Fitting a nanobody to the charged helices of a hemerythrin protein

An arginine reaches out from a helix of our target, a hemerythrin HHE cation binding region protein from Neptuniibacter. Around it lie lysines, small hydrophobic patches and acidic side chains. Our binder is a nanobody, with three variable loops (CDR1, CDR2 and CDR3) on a framework.

Target sequence: MKRVEALIPLSKDHHKALVTAKRIADLQAQAEQEIGEYWDAKREVIRDELLPHFSSEEHALGPLLTQDGDQYHQRLLDEHQMLLGLLAEKGSNNAFKFSELLKQHVRFEERELFPWLEANYSAEILERAMPEDYKA

Starting nanobody: QVQLQESGGGLVQAGGSLRLSCAASGSIFSVYDMDWDRQAPGKQRELVATINSNGKAGYADSVKGRFTISRDNAKNTVYLQMNSLKPEDTAVYYCNAVGMSGDEPFREYWGQGTQVTVSS

Here is the predicted structure of the unmutated complex.
């Protein structure tokens, strides 16, 4: 199924996020100190990139997630807060929890949230909802 | 297609400085993360510094205050300024980028590495 054009920039962010999650997951063979140092160096950089993405989803798509979409809206907000909470904390355990939750969150958005939006709203409504800086 | 090429390595005495460059070939540099990693003989590769597309930087504790990562998006180049070098900084330094070429999916790209040797 082809992604509605208005959502493609968000899906591209999700591909980058999956690469990020895989890079963290691949650290499992390393010493715990080295994993922690990697996480300490990366976590604020990752946060800096994810915040605009999360903000766009919450402010642009959140208002469309009413009635039957309420459960998707609640999950979106909950998982964003959980991901941000993990990024606020040092430690290798938080890195792996973040990696796993990030993968699950991307899967939720790509396999459940976006298809629901595409089934319930026209492409033109979705385009109007998205911020200008996500359109170019 | 993205290709990464490191340069600027060499032999330097402890306390000295080097500047590494990593140039990306191709038309894409909406590259999101650019990293410097290093690998000393017999050790695992480790992250040294990272910089995102916004210029936000992060560093391994062992190099904080001595190394500075920067990027020039117009030149598709990332830099690592290494000051106050120590013998334990001796390693092959690798450039890494996460990004995409044209309409291709996001991928991780690695350079071939440049040797830095710090003598006491």
């Amino acid at each position: 199924m082809k992604r509605v054009e208005a959502l493609i920039p968000l899906s591209k962010d999700h591909h980058k996020a999956l690469v990020t999650a895989k890079r963290i997951a691949d650290l499992q063979a390393q010493a715990e100190q080295e994993i922690g140092e990697y996480w300490d160096a990366k976590r604020e950089v990752i946060r800096d990139e994810l915040l605009p993405h999360f903000s766009s989803e919450e402010h642009a798509l959140g208002p469309l997630l009413t009635q039957d979409g309420d459960q998707y809206h609640q999950r979106l907000l909950d998982e964003h807060q959980m991901l941000l909470g993990l990024l606020a904390e040092k430690g290798s355990n938080n890195a792996f929890k973040f990696s796993e939750l990030l993968k699950q969150h991307v899967r939720f958005e790509e396999r459940e949230l976006f298809p629901w939006l595409e089934a319930n709203y026209s492409a033109e409504i979705l385009e109007r909802a998205m911020p200008e800086d996500y359109k170019a | 297609q993205v290709q990464l090429q490191e340069s600027g390595g060499g032999l330097v005495q402890a306390g000295g400085s080097l500047r590494l460059s990593c140039a990306a070939s191709g038309s894409i540099f909406s590259v999101y993360d650019m990293d410097w990693d290093r690998q000393a003989p017999g050790k695992q590769r480790e992250l040294v510094a990272t910089i995102n597309s916004n210029g936000k930087a992060g560093y391994a504790d062992s190099v904080k205050g001595r190394f500075t990562i920067s990027r020039d998006n117009a030149k598709n180049t990332v830099y690592l300024q290494m000051n106050s070098l120590k013998p334990e900084d001796t390693a092959v330094y690798y450039c890494n980028a996460v990004g995409m070429s044209g309409d291709e999916p996001f991928r991780e790209y690695w350079g071939q590495g440049t040797q830095v040797t710090v003598s006491s």

Residues are numbered sequentially along each chain, not by an antibody scheme. Every structure here is computed, and each mutation's effect is inferred from the predicted interface rather than measured.

That arginine is the target's Arg23. At the start it meets the binder's Asp33, Asp35, Asn96, Val98 and Glu108, and the two aspartates also pair with the target's Lys42. The binder's CDR2 lies against the target's Val45 and Asp48. The starting nanobody is our first running best, and all mutations are in the binder.

Problem. What happens with N54R/V98E, which puts a positive charge in CDR2 and a negative one in CDR3?

Solution. The design comes out behind in the prediction and is set aside. Arg54 turns a hydrogen bond with the target's Asp48 into a salt bridge. However, Val98 rests against the target's Val19 and Arg23, whereas Glu98 only grazes Arg23. The binder's Asn96 also loses its hydrogen bond to that arginine, and Glu108 its packing against it. The likely cost is a charge placed where a nonpolar group fits, though the mutations are not separated.

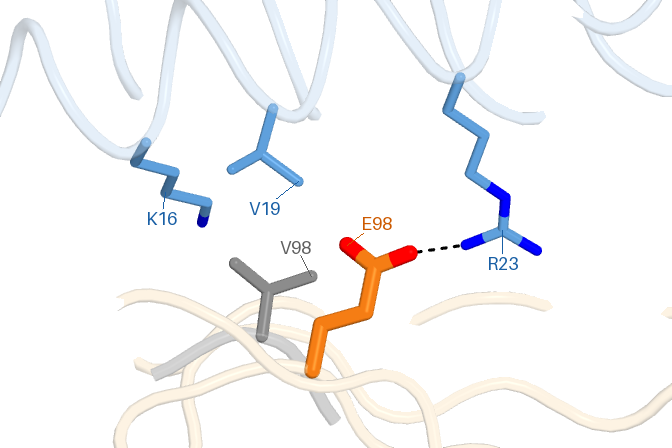
V98E beside the target's Lys16, Val19 and Arg23, with the old side chain gray, the new one orange and target residues blue. These views use one predicted model apiece and draw its polar contacts as dashes; a bond that most other predictions lack is treated as absent in the text.

Problem. How does D35E/T50D/P105V fare, with a longer acid in CDR1, a new acid in CDR2 and a proline removed from CDR3?

Solution. It is expected to reduce affinity greatly. No reliable binding arrangement emerges, so we can reason only from the old contacts. Asp35 pairs with the target's Arg23 and Lys42, Thr50 hydrogen-bonds to Lys42 and lies against Val45, and Pro105 has no lasting contact. An aspartate at 50 might attract the lysine, but it would probably be a poor neighbor for the valine.

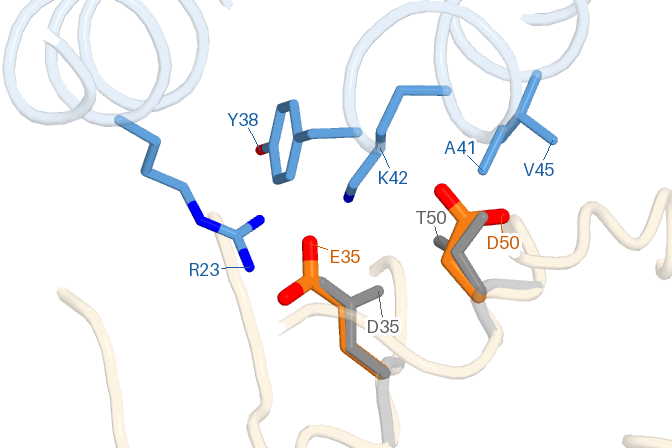
D35E and T50D, laid onto the earlier pose, near the target's Arg23, Lys42 and Val45.

Problem. What follows from E104G/F106I, which trims two side chains in CDR3?

Solution. This design comes out ahead in the prediction and becomes the running best. Ile106 sits against the target's His15 and Lys16, as the phenylalanine does, and position 104 has no consistent partner before or after. The binder's Val98 gains contact with Lys16, while its Asn52 loses contact with the target's Glu49. A flexible glycine and a smaller hydrophobic group may let the loop settle better, but neither can take the credit alone.

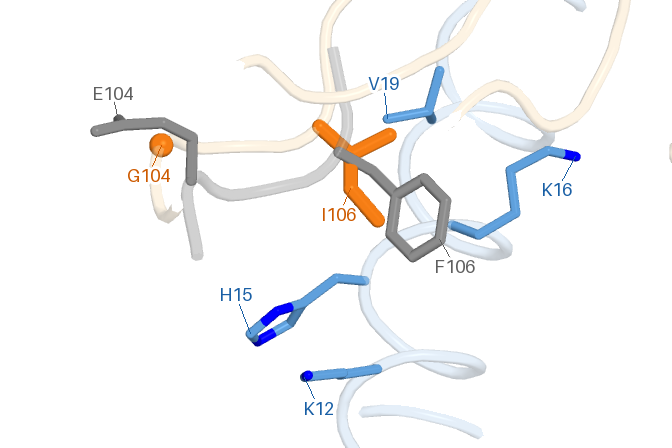
F106I and E104G with the target's Lys12, His15, Lys16 and Val19.

Problem. What does D35Q/T50Q/N52L do, bringing in two glutamines and a leucine?

Solution. The prediction puts it far behind, without a dependable model of the complex. Glutamine lacks the charge with which Asp35 holds the target's Arg23 and Lys42, and it is longer than Thr50. Leucine cannot make Asn52's hydrogen bonds to the target's Asp48 and the backbone of Val45. Any of these changes could be responsible.

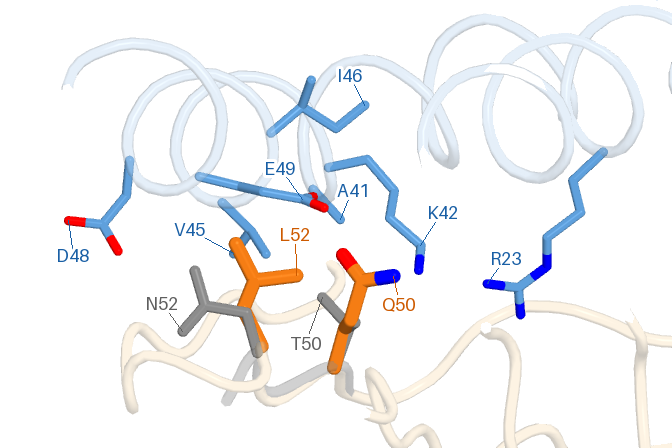
N52L and T50Q, laid onto the earlier pose, near the target's Lys42, Val45 and Asp48.

Problem. What comes of T50Y/N96Q, which enlarges two polar side chains?

Solution. A large drop in affinity is expected, and the nanobody's placement becomes uncertain. Thr50 hydrogen-bonds to the target's Lys42, and Asn96 to its Arg23. The replacements keep a hydroxyl and an amide but carry them farther out. Hydrogen bonds depend on distance and angle, so the extra reach may spoil the fit.

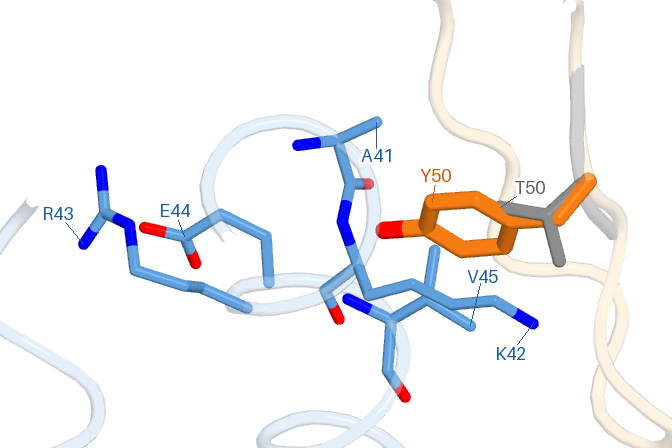
T50Y, laid onto the earlier pose, near the target's Ala41, Lys42 and Val45.

Problem. What about D35N/T50I/I106Y, with an amide for an acid, a hydrocarbon for an alcohol and a ring in CDR3?

Solution. It lands far behind in the prediction, which finds no convincing way to dock it. Asn35 keeps aspartate's shape without the charge for the target's Arg23 and Lys42. Ile50 keeps threonine's branching without the hydroxyl for Lys42. Tyr106 adds bulk where isoleucine meets the target's His15 and Lys16. Weakened polar bonding around Lys42 is a plausible cause.

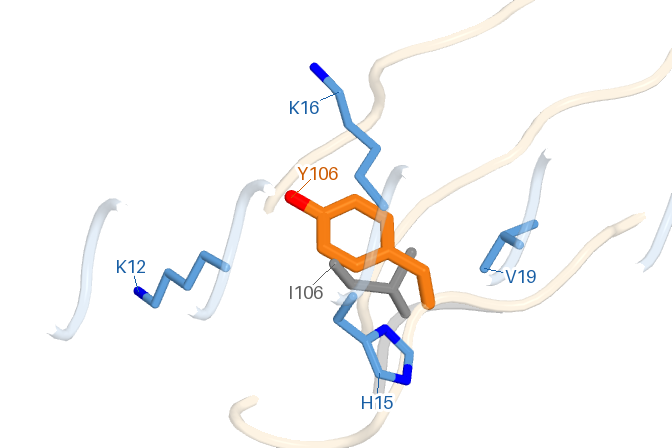
I106Y with the target's Lys12, His15, Lys16 and Val19.

Problem. How does the interface respond to Y32H/V98I, a smaller ring in CDR1 and one more carbon in CDR3?

Solution. Affinity is expected to fall sharply. His32 still leans on the target's Lys16, while Ile98 keeps Val19 and Arg23 but loses Lys16. The binder's Asn52 regains contact with the target's Glu49, yet its Asp33 loses the salt bridge to Arg23. Even conservative mutations can apparently unsettle a neighboring charge pair, though these shifts may not explain so large a fall.

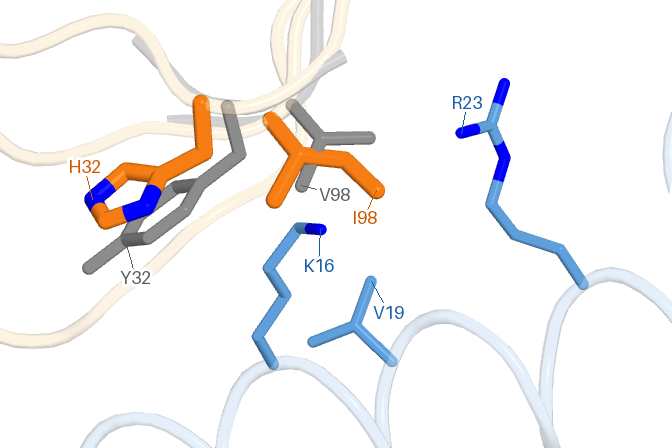
V98I and Y32H beside the target's Lys16, Val19 and Arg23.

Problem. Where does D35G/N54Y leave us, with one side chain removed and another made aromatic?

Solution. It leaves us far behind in the prediction, with no trustworthy complex. Glycine offers nothing in place of Asp35's salt bridges to the target's Arg23 and Lys42. Tyrosine replaces the amide that hydrogen-bonds to the target's Asp48. The missing acid is a natural suspect, but the ring may contribute.

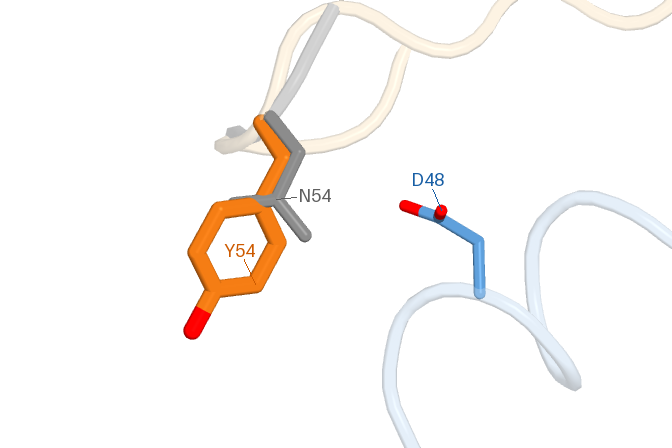
N54Y, laid onto the earlier pose, beside the target's Asp48.

Problem. What is the effect of N52T/V98E, which pairs a threonine in CDR2 with a glutamate in CDR3?

Solution. The pair is expected to reduce affinity severely, and the binding geometry is left unresolved. Threonine is probably too short to copy Asn52's bonds to the target's Val45 backbone and Asp48. Glu98 brings charge to where valine nestles against the target's Val19 and the stems of Lys16 and Arg23. Nearby positive charges, it seems, need not make a position suitable for an acid.

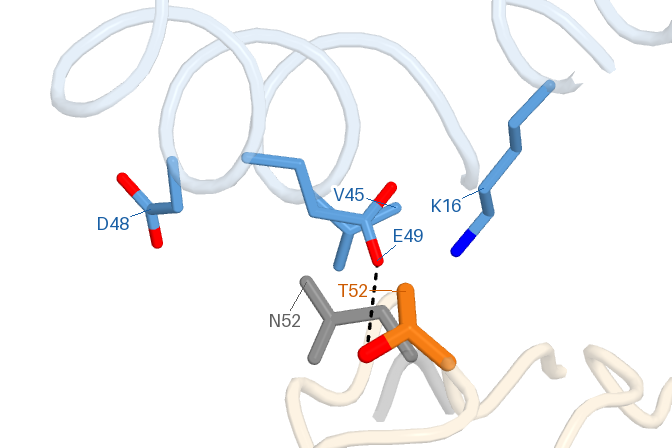
N52T with the target's Lys16, Val45, Asp48 and Glu49.

Problem. How does CDR2 respond to T50W/N52K?

Solution. The design trails far behind in the prediction and has no well-defined position on the target. Lys52 could in principle pair with the target's Asp48, but it replaces a compact amide that also binds the Val45 backbone. Tryptophan is much larger than the threonine beside the target's Lys42. Crowding is a reasonable guess.

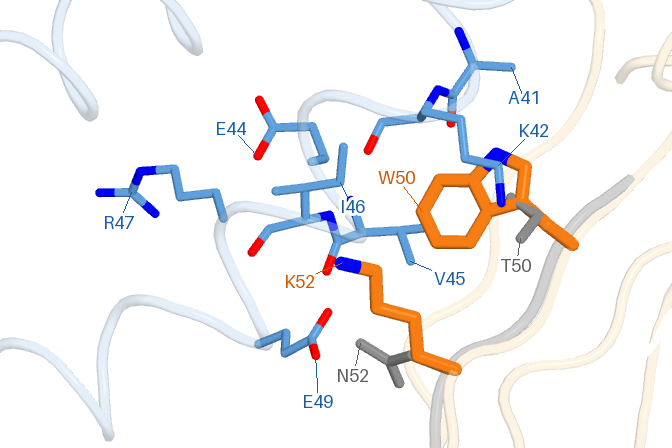
N52K and T50W, laid onto the earlier pose, near the target's Lys42, Val45 and Glu49.

Problem. What should we expect from Y32G/D35L/Y59P, which exchanges two tyrosines and an acid?

Solution. A steep loss of affinity is predicted, with no credible binding mode. Gly32 has no side chain to lay against the target's Lys16, and Leu35 cannot form salt bridges with its Arg23 and Lys42. Tyr59 only brushes the target's Ala41, but proline could distort the binder's backbone there. We cannot apportion the blame.

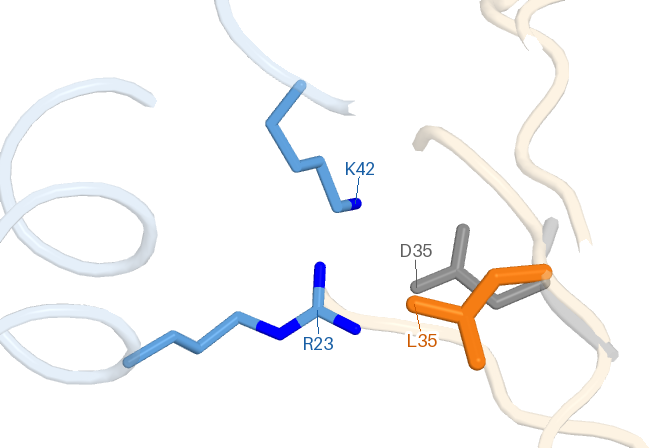
D35L, laid onto the earlier pose, beside the target's Arg23 and Lys42.

Problem. What does A57M/Y59H do at the far end of CDR2?

Solution. It comes out about level in the prediction, and the running best stands. Before and after, position 57 merely skims the target's Val45, and position 59 its Ala41. Such peripheral side chains probably have little to gain or lose.

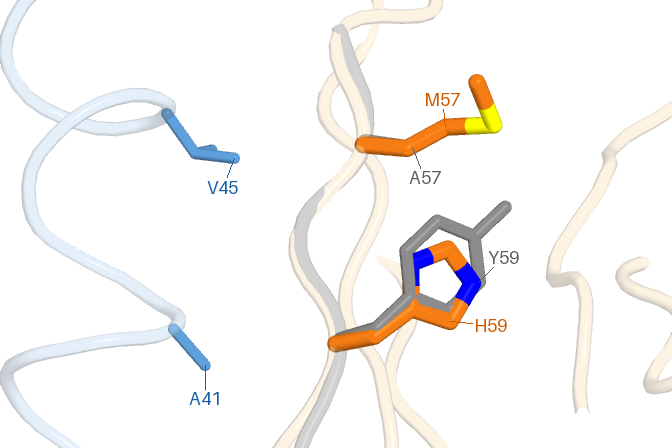
A57M and Y59H near the target's Ala41 and Val45.

Problem. How does S53R/N54R/S101T fare, with two arginines in CDR2 and a threonine in CDR3?

Solution. It is expected to enhance affinity and takes over as the running best. Arg54 replaces the hydrogen bond to the target's Asp48 with a salt bridge. Arg53 just reaches the target's Asp13, where serine has no regular contact, and position 101 stays without a partner. Charge matching is the likely benefit, though no mutation is isolated. N54R also appears in our first design, which strengthens the suspicion that V98E is the liability there.

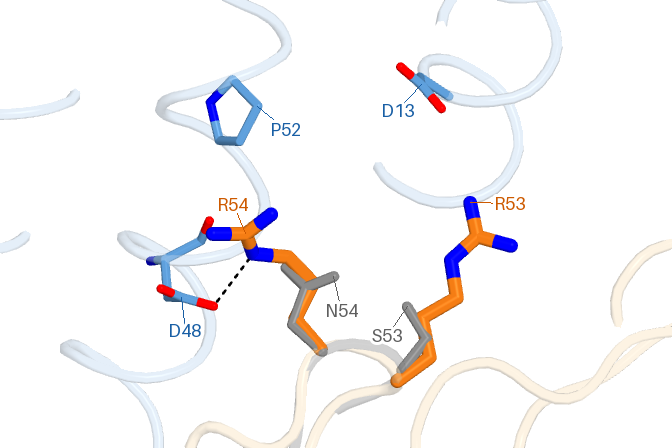
N54R and S53R with the target's Asp13, Asp48 and Pro52.

Problem. What happens when Y32L/K56I introduces two aliphatic side chains?

Solution. The design falls behind in the prediction. Leu32 still contacts the target's Lys16, and Ile56, like the lysine, contacts its Val45 and Asp48. The losses appear at the binder's Asp33, which no longer pairs with the target's Arg23 or Lys42. Since Asp33 also suffers in Y32H/V98I, Tyr32 may help to position it.

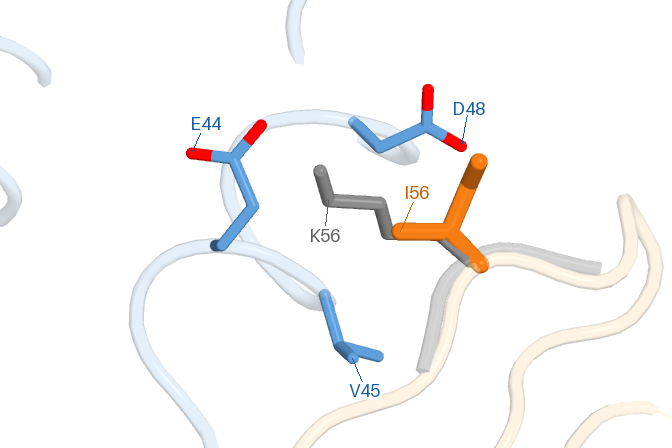
K56I beside the target's Glu44, Val45 and Asp48.

Problem. What results from D35E/A57W, a longer acid together with a large ring?

Solution. This combination is expected to reduce affinity, so it is not kept. Glu35 preserves the salt bridges to the target's Arg23 and Lys42, and Trp57 makes only glancing contact with its Val45. The binder's Asp37 gains a salt bridge to Arg23, and its Lys56 now touches the target's Glu44. But the binder's Asp33 and Asn96 lose their bonds to Arg23, and its Leu47 leaves Lys42. The longer acid may rearrange the network at its neighbors' expense.

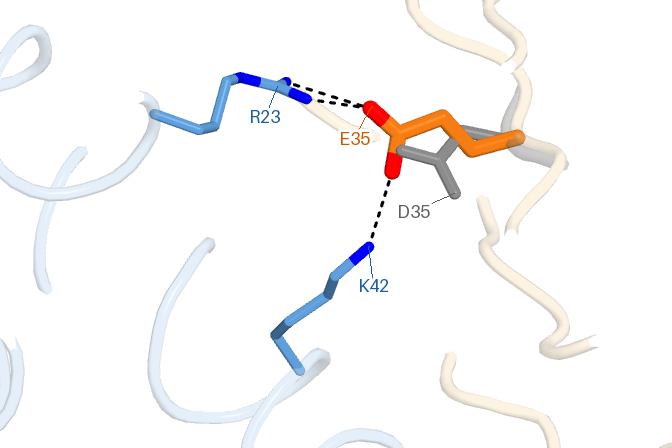
D35E beside the target's Arg23 and Lys42.

The best design overall carries S53R/N54R/S101T/E104G/F106I. It comes out far ahead of the start in the prediction, with a confidently modelled interface.

Final nanobody: QVQLQESGGGLVQAGGSLRLSCAASGSIFSVYDMDWDRQAPGKQRELVATINRRGKAGYADSVKGRFTISRDNAKNTVYLQMNSLKPEDTAVYYCNAVGMTGDGPIREYWGQGTQVTVSS

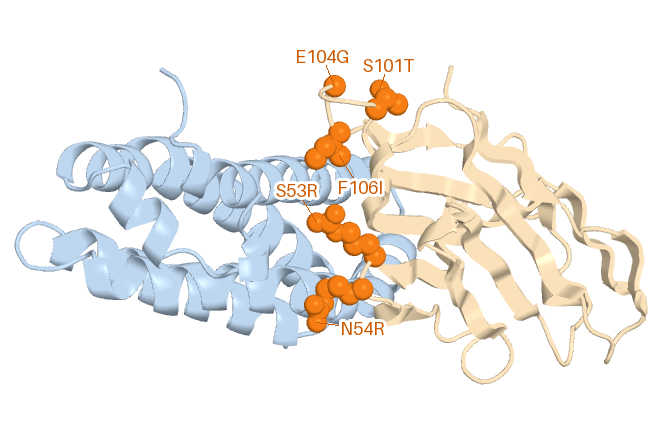
The final complex, with the target pale blue, the binder pale orange and side chains that differ from the start as orange spheres.

So what does this target want? The predictions favor a close-fitting polar network around its Arg23 and Lys42: short acids at binder positions 33 and 35, threonine at 50, asparagine at 96 and glutamate at 108. At the target's Val45 and Asp48, they favor the binder's Asn52 for hydrogen bonds, flanked by basic side chains at 53, 54 and 56. For packing, they favor the binder's Tyr32, Val98 and Ile106 along the target helix bearing Lys16, and Leu47 against the target's Tyr38 and Lys42. Binder positions 57 and 59 appear to contribute little.

Because the mutations come in groups, the warnings are inferences. The predictions argue against neutralizing or lengthening the binder's Asp35, replacing its Tyr32, Thr50 or Asn52, and putting an acid at 98. They favor refining the edges while leaving the central charge pairs undisturbed.